The starting design was a 70-residue minibinder whose three helices all touched its target, a Staphylococcus sugar-phosphate isomerase of the RpiB/LacA/LacB family.

Target sequence: MKLYLNATTKGQALKEKLLSFLVAKGHDVVDLTSSEDGDDVFKVTQQTVMKIQSDLESKAIIVDDYGIAPFIIANKYKHIICASVSDEQSSKMTRRHNNTNIIVLGSEIIGATLVQNCADAFFKADYDAGRHQIRIDMLNHMC

Starting design: SEEEEEEDKIFIRMALQHAEKAKEAAEAEGDESKAALFDEFIKVLAELLSNPDFDDSELRQRLLQILNQL

Co-folded model of the target and the binder:
Amino acid sequence: MKLYLNATTKGQALKEKLLSFLVAKGHDVVDLTSSEDGDDVFKVTQQTVMKIQSDLESKAIIVDDYGIAPFIIANKYKHIICASVSDEQSSKMTRRHNNTNIIVLGSEIIGATLVQNCADAFFKADYDAGRHQIRIDMLNHMC
Amino acid sequence: SEEEEEEDKIFIRMALQHAEKAKEAAEAEGDESKAALFDEFIKVLAELLSNPDFDDSELRQRLLQILNQL
């Protein structure tokens, strides 16, 4: 599964740490960050969205200082479900329950260690539609 | 549709929660200009949520203007 990583200029320092961490964890990460576009949150978000729209099985993370603008912008695009997350459990559950394909991380909202855990949990989690269906069927048969 | 409008309102409420956390973080860092910008953003989102005309173009233009500063 391909993982796209992007950042605004304000999120760049945290993005570098996160990139190193995700590569070390064995994720197939593609860094989309451009020094020319990093001050334009609309371009950063649009470029990330276009990658996801061309490969709907892929996932992405956008790093910003607070993450509000990319969160709002990304959700205006077709086929995009973007969540703003601040802890590991929320990252896991948003992927499993909402089929989220983009998360936004705010360097001013959460610390670098929590960001790494959120990213790892997001990329490891699968959409749980099949698991929910299997469990419901099993419960109906047992009762 | 009522279903689409309800989903948009849920999204705006999530954006409000996120913006309130961002305002608190900016205040904790002493970044008064960012805290003020988030405070204005919260007010615009709240007004949009309570407005009978959810498609109010003036409120949406103010929202876009603030987003360009975030």
């Amino acid at each position: 599964m391909k993982l796209y990583l992007n950042a605004t200029t304000k999120g760049q320092a945290l993005k570098e740490k996160l990139l190193s961490f995700l590569v070390a964890k064995g994720h197939d990460v593609v860094d989309l960050t451009s020094s020319e576009d990093g001050d334009d949150v609309f371009k950063v978000t649009q470029q990330t969205v276009m990658k996801i729209q061309s490969d709907l099985e892929s996932k992405a993370i956008i790093v910003d200082d607070y993450g509000i603008a990319p969160f709002i912008i990304a959700n205006k695009y077709k086929h995009i479900i973007c969540a703003s997350v601040s802890d590991e459990q929320s990252s896991k559950m948003t992927r499993r329950h909402n089929n989220t394909n983009i998360i936004v991380l705010g360097s001013e909202i959460i610390g670098a260690t929590l960001v790494q855990n959120c990213a790892d949990a997001f990329f490891k989690a699968d959409y749980d539609a099949g698991r929910h269906q299997i469990r419901i069927d099993m419960l109906n048969h047992m009762c | 549709s009522e279903e689409e409008e309800e989903e948009d309102k849920i999204f705006i409420r999530m954006a409000l929660q996120h913006a309130e956390k961002a305002k608190e973080a900016a205040e904790a860092e002493g970044d008064e200009s960012k805290a003020a910008l988030f405070d204005e953003f919260i007010k615009v989102l709240a007004e949009l949520l309570s407005n009978p005309d959810f498609d109010d173009s003036e409120l949406r233009q103010r929202l876009l203007q603030i987003l360009n500063q975030l």

All structures and outcomes here were computed predictions, not laboratory measurements.

Along binder helix 1, Phe11, Met14 and Ala15 covered target Phe71 and Ile72, His18 hydrogen-bonded to target Ser84 and the Tyr66 backbone, and Ala22 and Ala26 lay against target Tyr66. From helix 2, Phe38 met target Tyr66 and Ile68, and Phe41 met target Ile68 and Ile72. In helix 3, Leu64 and Asn68 rested on target Phe42, and Leu67 on target Ala69 and Ile72. Residues belong to the binder unless identified as the target's. Each step began from the incumbent, the best design so far, and only improvements were carried forward.

In step 1, p.Phe11His/p.Ala19Leu/p.Phe38Tyr/p.Leu64Glu was expected to weaken the complex. No reliable pose emerged. Three hydrophobic contact residues had become more polar, which may have suited their nonpolar partners poorly, but no single substitution could be blamed.

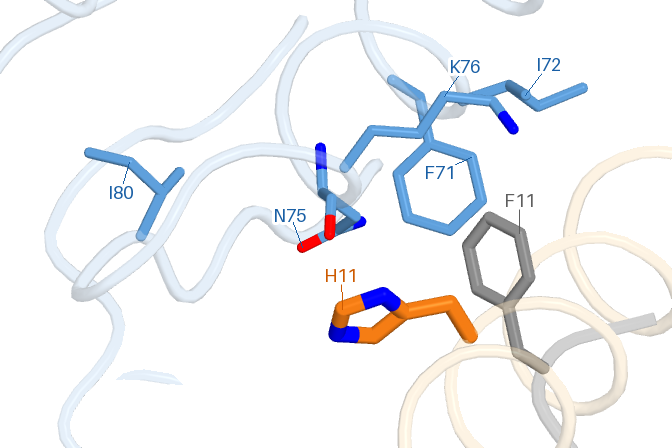
Substitution p.Phe11His near target Phe71, Ile72 and Asn75, with the old side chain gray, the new one orange and target residues blue. Throughout, dashed lines are the polar contacts of just the one model drawn; the text goes by what most predictions agree on, which may be fewer bonds.

Carrying p.Phe38Tyr alone, the step 2 complex appeared less stable than the incumbent. The binder again could not be placed with confidence. The added hydroxyl may have been costly to bury against target Tyr66 and Ile68.

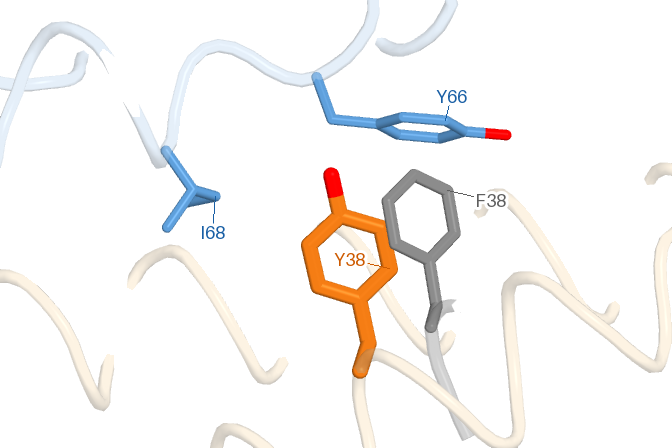
Substitution p.Phe38Tyr beside target Tyr66 and Ile68.

Relative to the incumbent, p.Ala22Gly/p.Ala25Glu/p.Ala26Leu/p.Glu29Asp gave a poorer predicted binder in step 3. Its pose was uncertain. Glycine might have loosened helix 1, leucine crowded target Tyr66, or the extra acid repelled target Glu108.

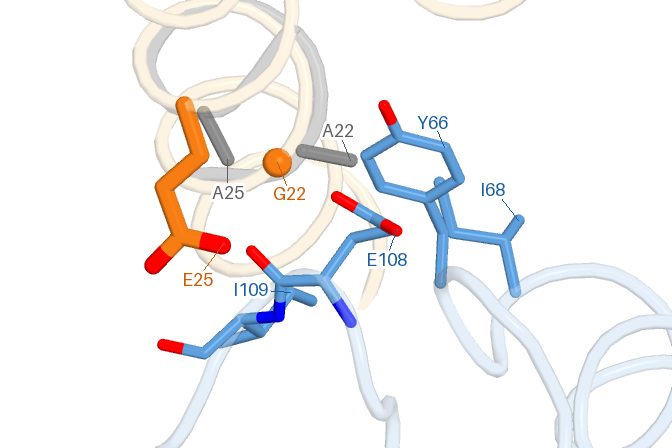
Substitutions p.Ala22Gly/p.Ala25Glu, laid onto the earlier pose, near target Tyr66, Ile68 and Glu108.

Per the model, binding after p.Glu7Arg/p.Ile12Phe/p.Met14Gln/p.Phe41Leu rose sharply in step 4, and this variant became the incumbent. Positions 7 and 12 had no steady contact before or after. Gln14 only grazed target Phe71, Leu41 kept target Ile72 but left Ile68, and His18 lost its contacts with target Tyr66, Gly67 and Ile68. These losses did not explain the gain.

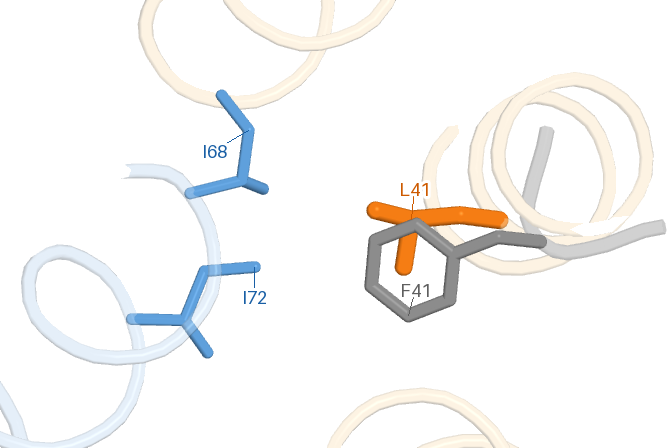
Substitution p.Phe41Leu beside target Ile68 and Ile72.

In step 5, p.Gln14Ile/p.His18Gln/p.Lys21His/p.Phe38Met was expected to weaken the complex. In a shifted pose, Ile14 packed against target Phe71, Gln18 hydrogen-bonded to target Ser84, and Arg7 and Asp8 gained polar contacts. However, position 18 left target Phe71, Phe11 left target Ile72, and position 21 lost its hydrogen bond to target Ser86.

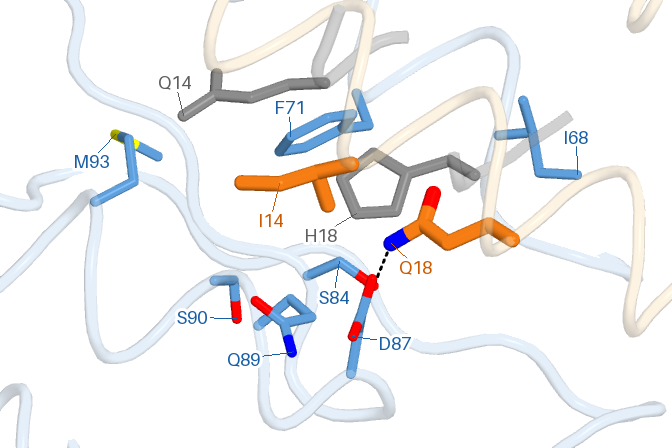
Substitutions p.His18Gln/p.Gln14Ile near target Ile68, Phe71 and Ser84.

With p.Lys21Phe, the modelled step 6 complex appeared less stable than the incumbent. A lysine hydrogen-bonded to target Ser86 gave way to a ring that merely brushed target Ile109, suggesting a poor site for a hydrophobic group.

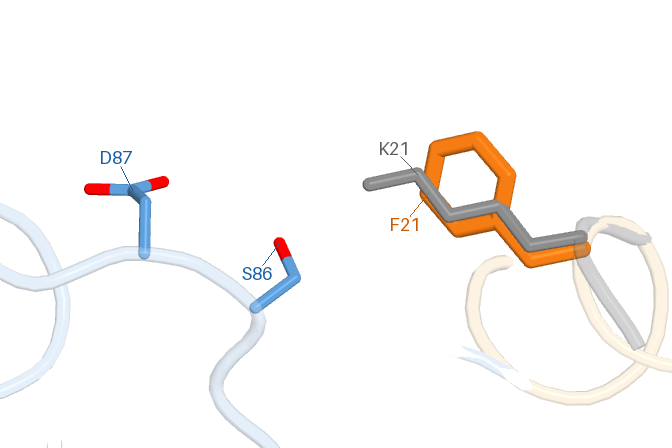
Substitution p.Lys21Phe near target Ser86 and Asp87.

Against the incumbent, p.Lys34Phe produced a far poorer predicted binder in step 7. The ring reached from helix 2 onto target Tyr66 but gave up a salt bridge with target Asp65, while Ala26 and Leu41 lost their packing. The bridge probably outweighed any repulsion between Lys34 and nearby target Lys10.

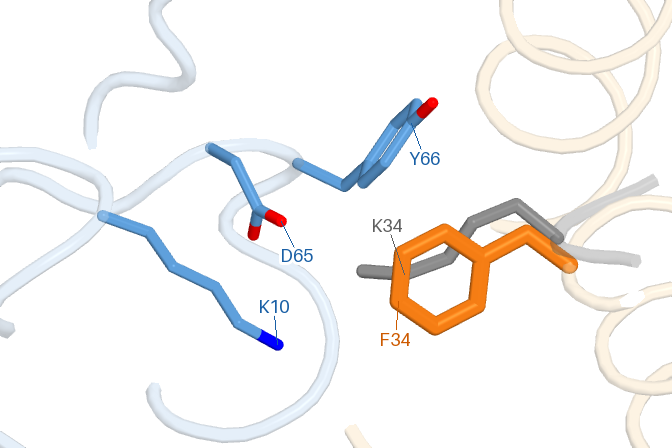
Substitution p.Lys34Phe near target Lys10, Asp65 and Tyr66.

Modelled binding after p.Phe11Leu/p.Ala22Thr/p.Ala26Tyr/p.Phe38Arg fell steeply in step 8. No dependable pose was found. Two enlarged side chains and a new charge around target Tyr66 and Ile68 plausibly disrupted that hydrophobic patch.

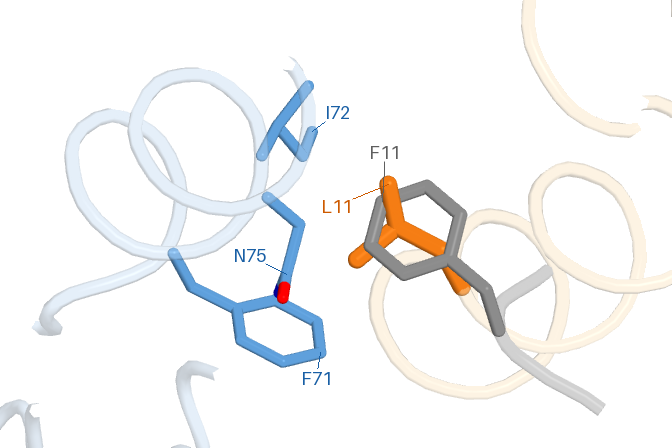
Substitution p.Phe11Leu near target Phe71, Ile72 and Asn75.

In step 9, p.Glu29His/p.Phe38Leu/p.Leu41Ile/p.Leu67Arg was expected to weaken the complex greatly. The pose was unresolved. One possible cause was a charge where Leu67 had nestled among target Phe42, Ala69 and Ile72.

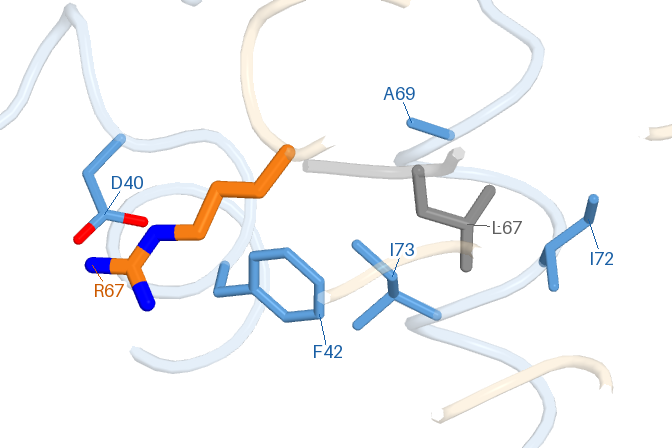
Substitution p.Leu67Arg, laid onto the earlier pose, near target Phe42, Ala69 and Ile72.

Carrying p.Ala26Val, the predicted step 10 complex appeared less stable than the incumbent. Valine still met target Tyr66, as Lys34 now did, but Leu41 lost target Ile72. The branched side chain may have nudged the helices out of their fit.

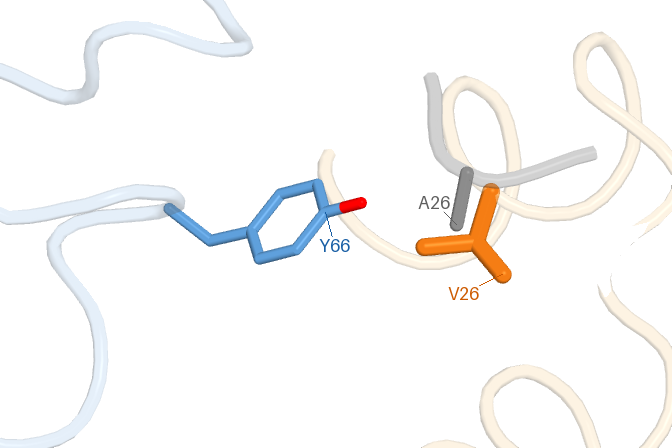
Substitution p.Ala26Val beside target Tyr66.

Relative to the incumbent, p.Phe38Leu made a poorer predicted binder in step 11. Leucine lost target Tyr66 and scarcely reached target Ile68, from which Ala22 also withdrew. Together with step 2, this suggested a need for a large, wholly nonpolar ring.

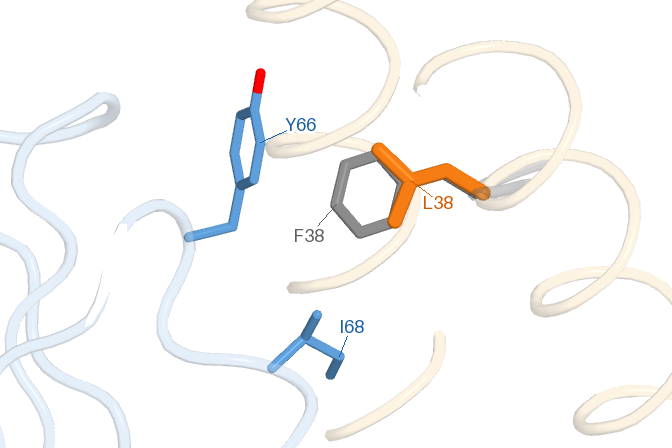
Substitution p.Phe38Leu beside target Tyr66 and Ile68.

Per the model, binding after p.Lys21Asn moved downward in step 12. The shorter, neutral side chain lost the hydrogen bond to target Ser86 and only skimmed target Ile109. Polarity alone apparently could not replace lysine's reach or charge.

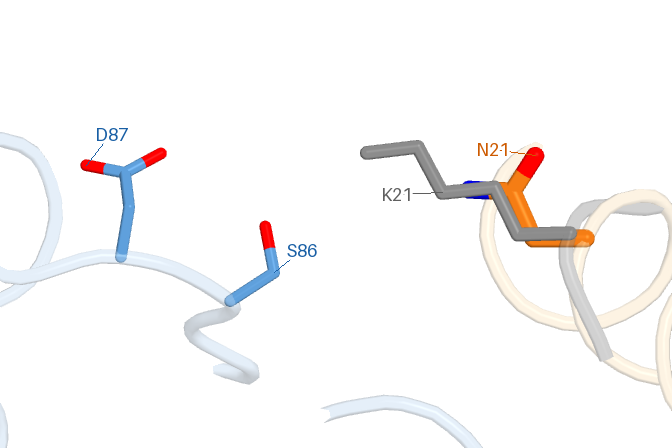
Substitution p.Lys21Asn near target Ser86 and Asp87.

In step 13, p.Gln14Phe was expected to leave the complex about as strong, and was not retained. Like glutamine, the ring made only glancing contact with target Phe71. Lys21 lost its bond to target Ser86 without evident cost, so that bond alone probably did not explain lysine's value.

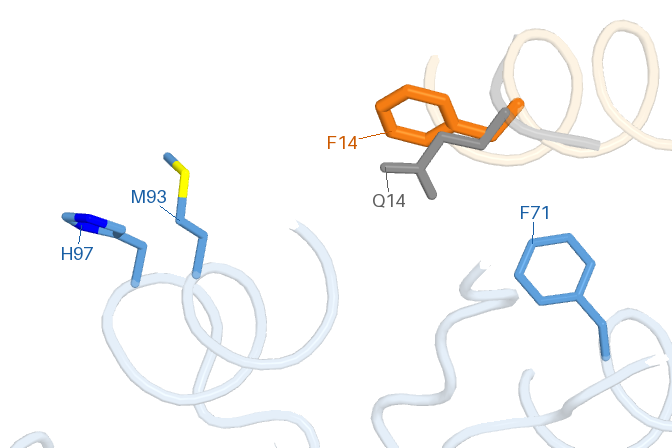
Substitution p.Gln14Phe near target Phe71, Met93 and His97.

With p.Ala26Val/p.Glu29Arg/p.Lys34Arg/p.Asn68Ser, the modelled step 14 complex appeared about as stable as the incumbent, which stayed. Arg29 replaced a like-charge pairing with a salt bridge to target Glu108 and hydrogen-bonded to target Tyr66, while Arg34 preserved the bridge to target Asp65. The gains may have been offset by Val26, unfavorable on its own, and by Ser68 hardly reaching target Phe42.

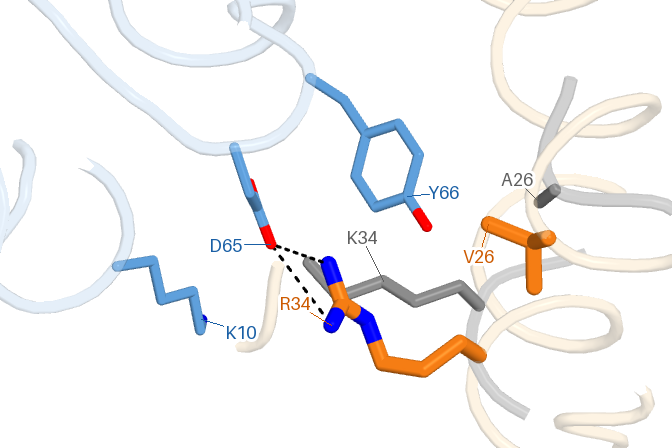
Substitutions p.Lys34Arg/p.Ala26Val near target Lys10, Asp65 and Tyr66.

Relative to the incumbent, p.Phe11Val gave a better predicted binder in step 15 and was carried forward. Valine kept target Phe71 and Asn75 while releasing target Ile72. Arg7 gained hydrogen bonds to the target backbone at Asn75 and Ile80, and Asp8 formed a salt bridge with target Lys76. The smaller side chain may have let this end of helix 1 settle closer.

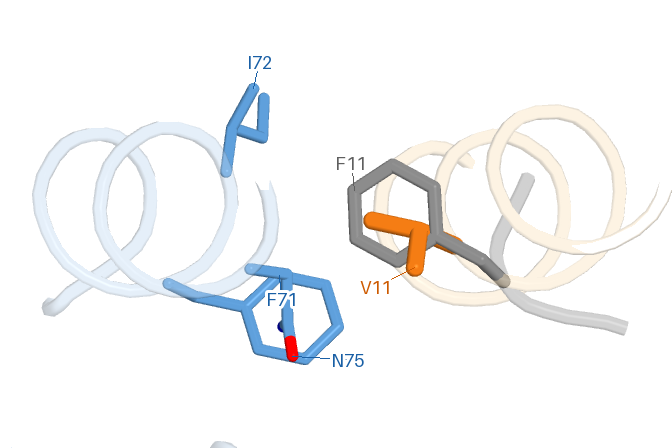
Substitution p.Phe11Val near target Phe71, Ile72 and Asn75.

Computed binding after p.Gln14Pro/p.Lys21Leu/p.Ala25Ser/p.Leu64Ala dropped far below the new incumbent's in step 16. Pro14 still met target Phe71, but proline lacks a backbone amide hydrogen and may have distorted helix 1, where His18 and Ala22 lost packing. Ala64 also retained little of leucine's contact with target Phe42.

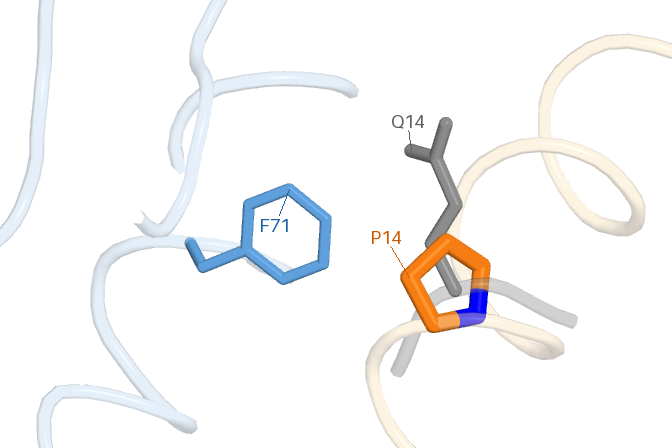
Substitution p.Gln14Pro beside target Phe71.

In step 17, p.Arg7Ala/p.Gln14His/p.Lys21Glu/p.Leu67Met was expected to weaken the complex severely. His14 and Met67 kept their predecessors' partners, but Ala7 lost the backbone hydrogen bonds and Glu21 had no steady contact. Removing two positive charges may have contributed, as may lost packing at His18, Ala22 and Ala26.

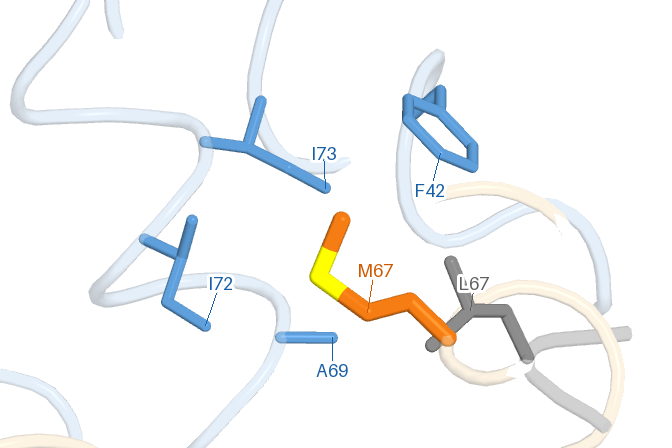
Substitution p.Leu67Met near target Phe42, Ala69 and Ile72.

Carrying p.Arg7Val/p.Ala25Asp/p.Leu67Ile/p.Leu70Arg, the predicted step 18 complex appeared far less stable than the incumbent. The binder shifted, with Val7 trading the backbone hydrogen bonds for packing around target Met93 and His97, and Asp8 losing its salt bridge. Ile67 added target Ile73, and Asp25 bonded to target Tyr66 but approached the like-charged target Glu108. Position 70 lost its contacts with target Lys10 and Ala69. The individual effects could not be separated.

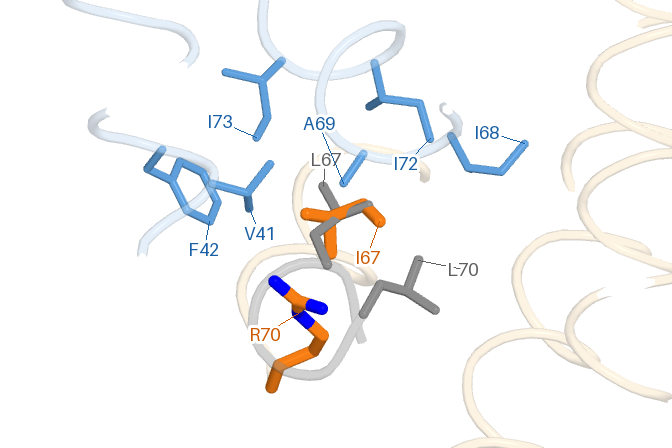
Substitutions p.Leu67Ile/p.Leu70Arg near target Val41, Phe42, Ala69 and Ile72.

The best design overall came from step 15 and carried p.Glu7Arg/p.Phe11Val/p.Ile12Phe/p.Met14Gln/p.Phe41Leu. It was predicted to bind far better than the start, through a confidently modelled interface.

Final design: SEEEEERDKIVFRQALQHAEKAKEAAEAEGDESKAALFDELIKVLAELLSNPDFDDSELRQRLLQILNQL

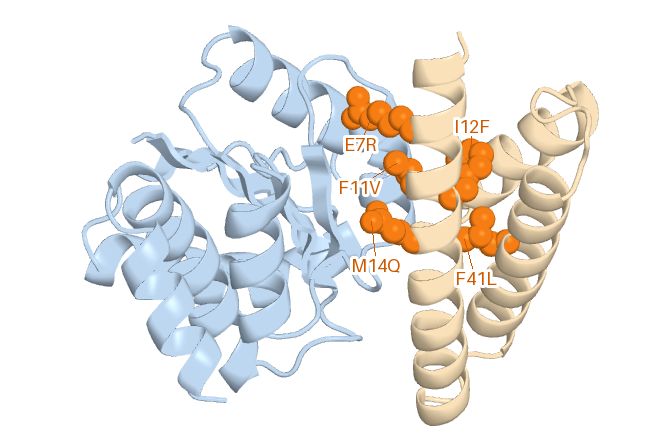
The final complex, with the target pale blue, the binder pale orange and side chains differing from the start as orange spheres.

The predictions favored a closely fitted hydrophobic center: Phe38 and the small Ala22 and Ala26 at the target's Tyr66 and Ile68 patch; compact Val11 and Ala15, with His18, around target Phe71; and Leu64, Leu67 and Asn68 against target Phe42. At the edges they favored a positive residue at 34 for target Asp65, Arg7 reaching the target backbone, and Asp8 paired with target Lys76, although the last two were never tested alone. Lysine was preferred at 21 even though its hydrogen bond was dispensable. The predictions disfavored tyrosine or leucine at 38, valine alone at 26, and phenylalanine at 21 or 34. Combined substitutions also argued, less certainly, against proline in helix 1 and charges at 64 or 67.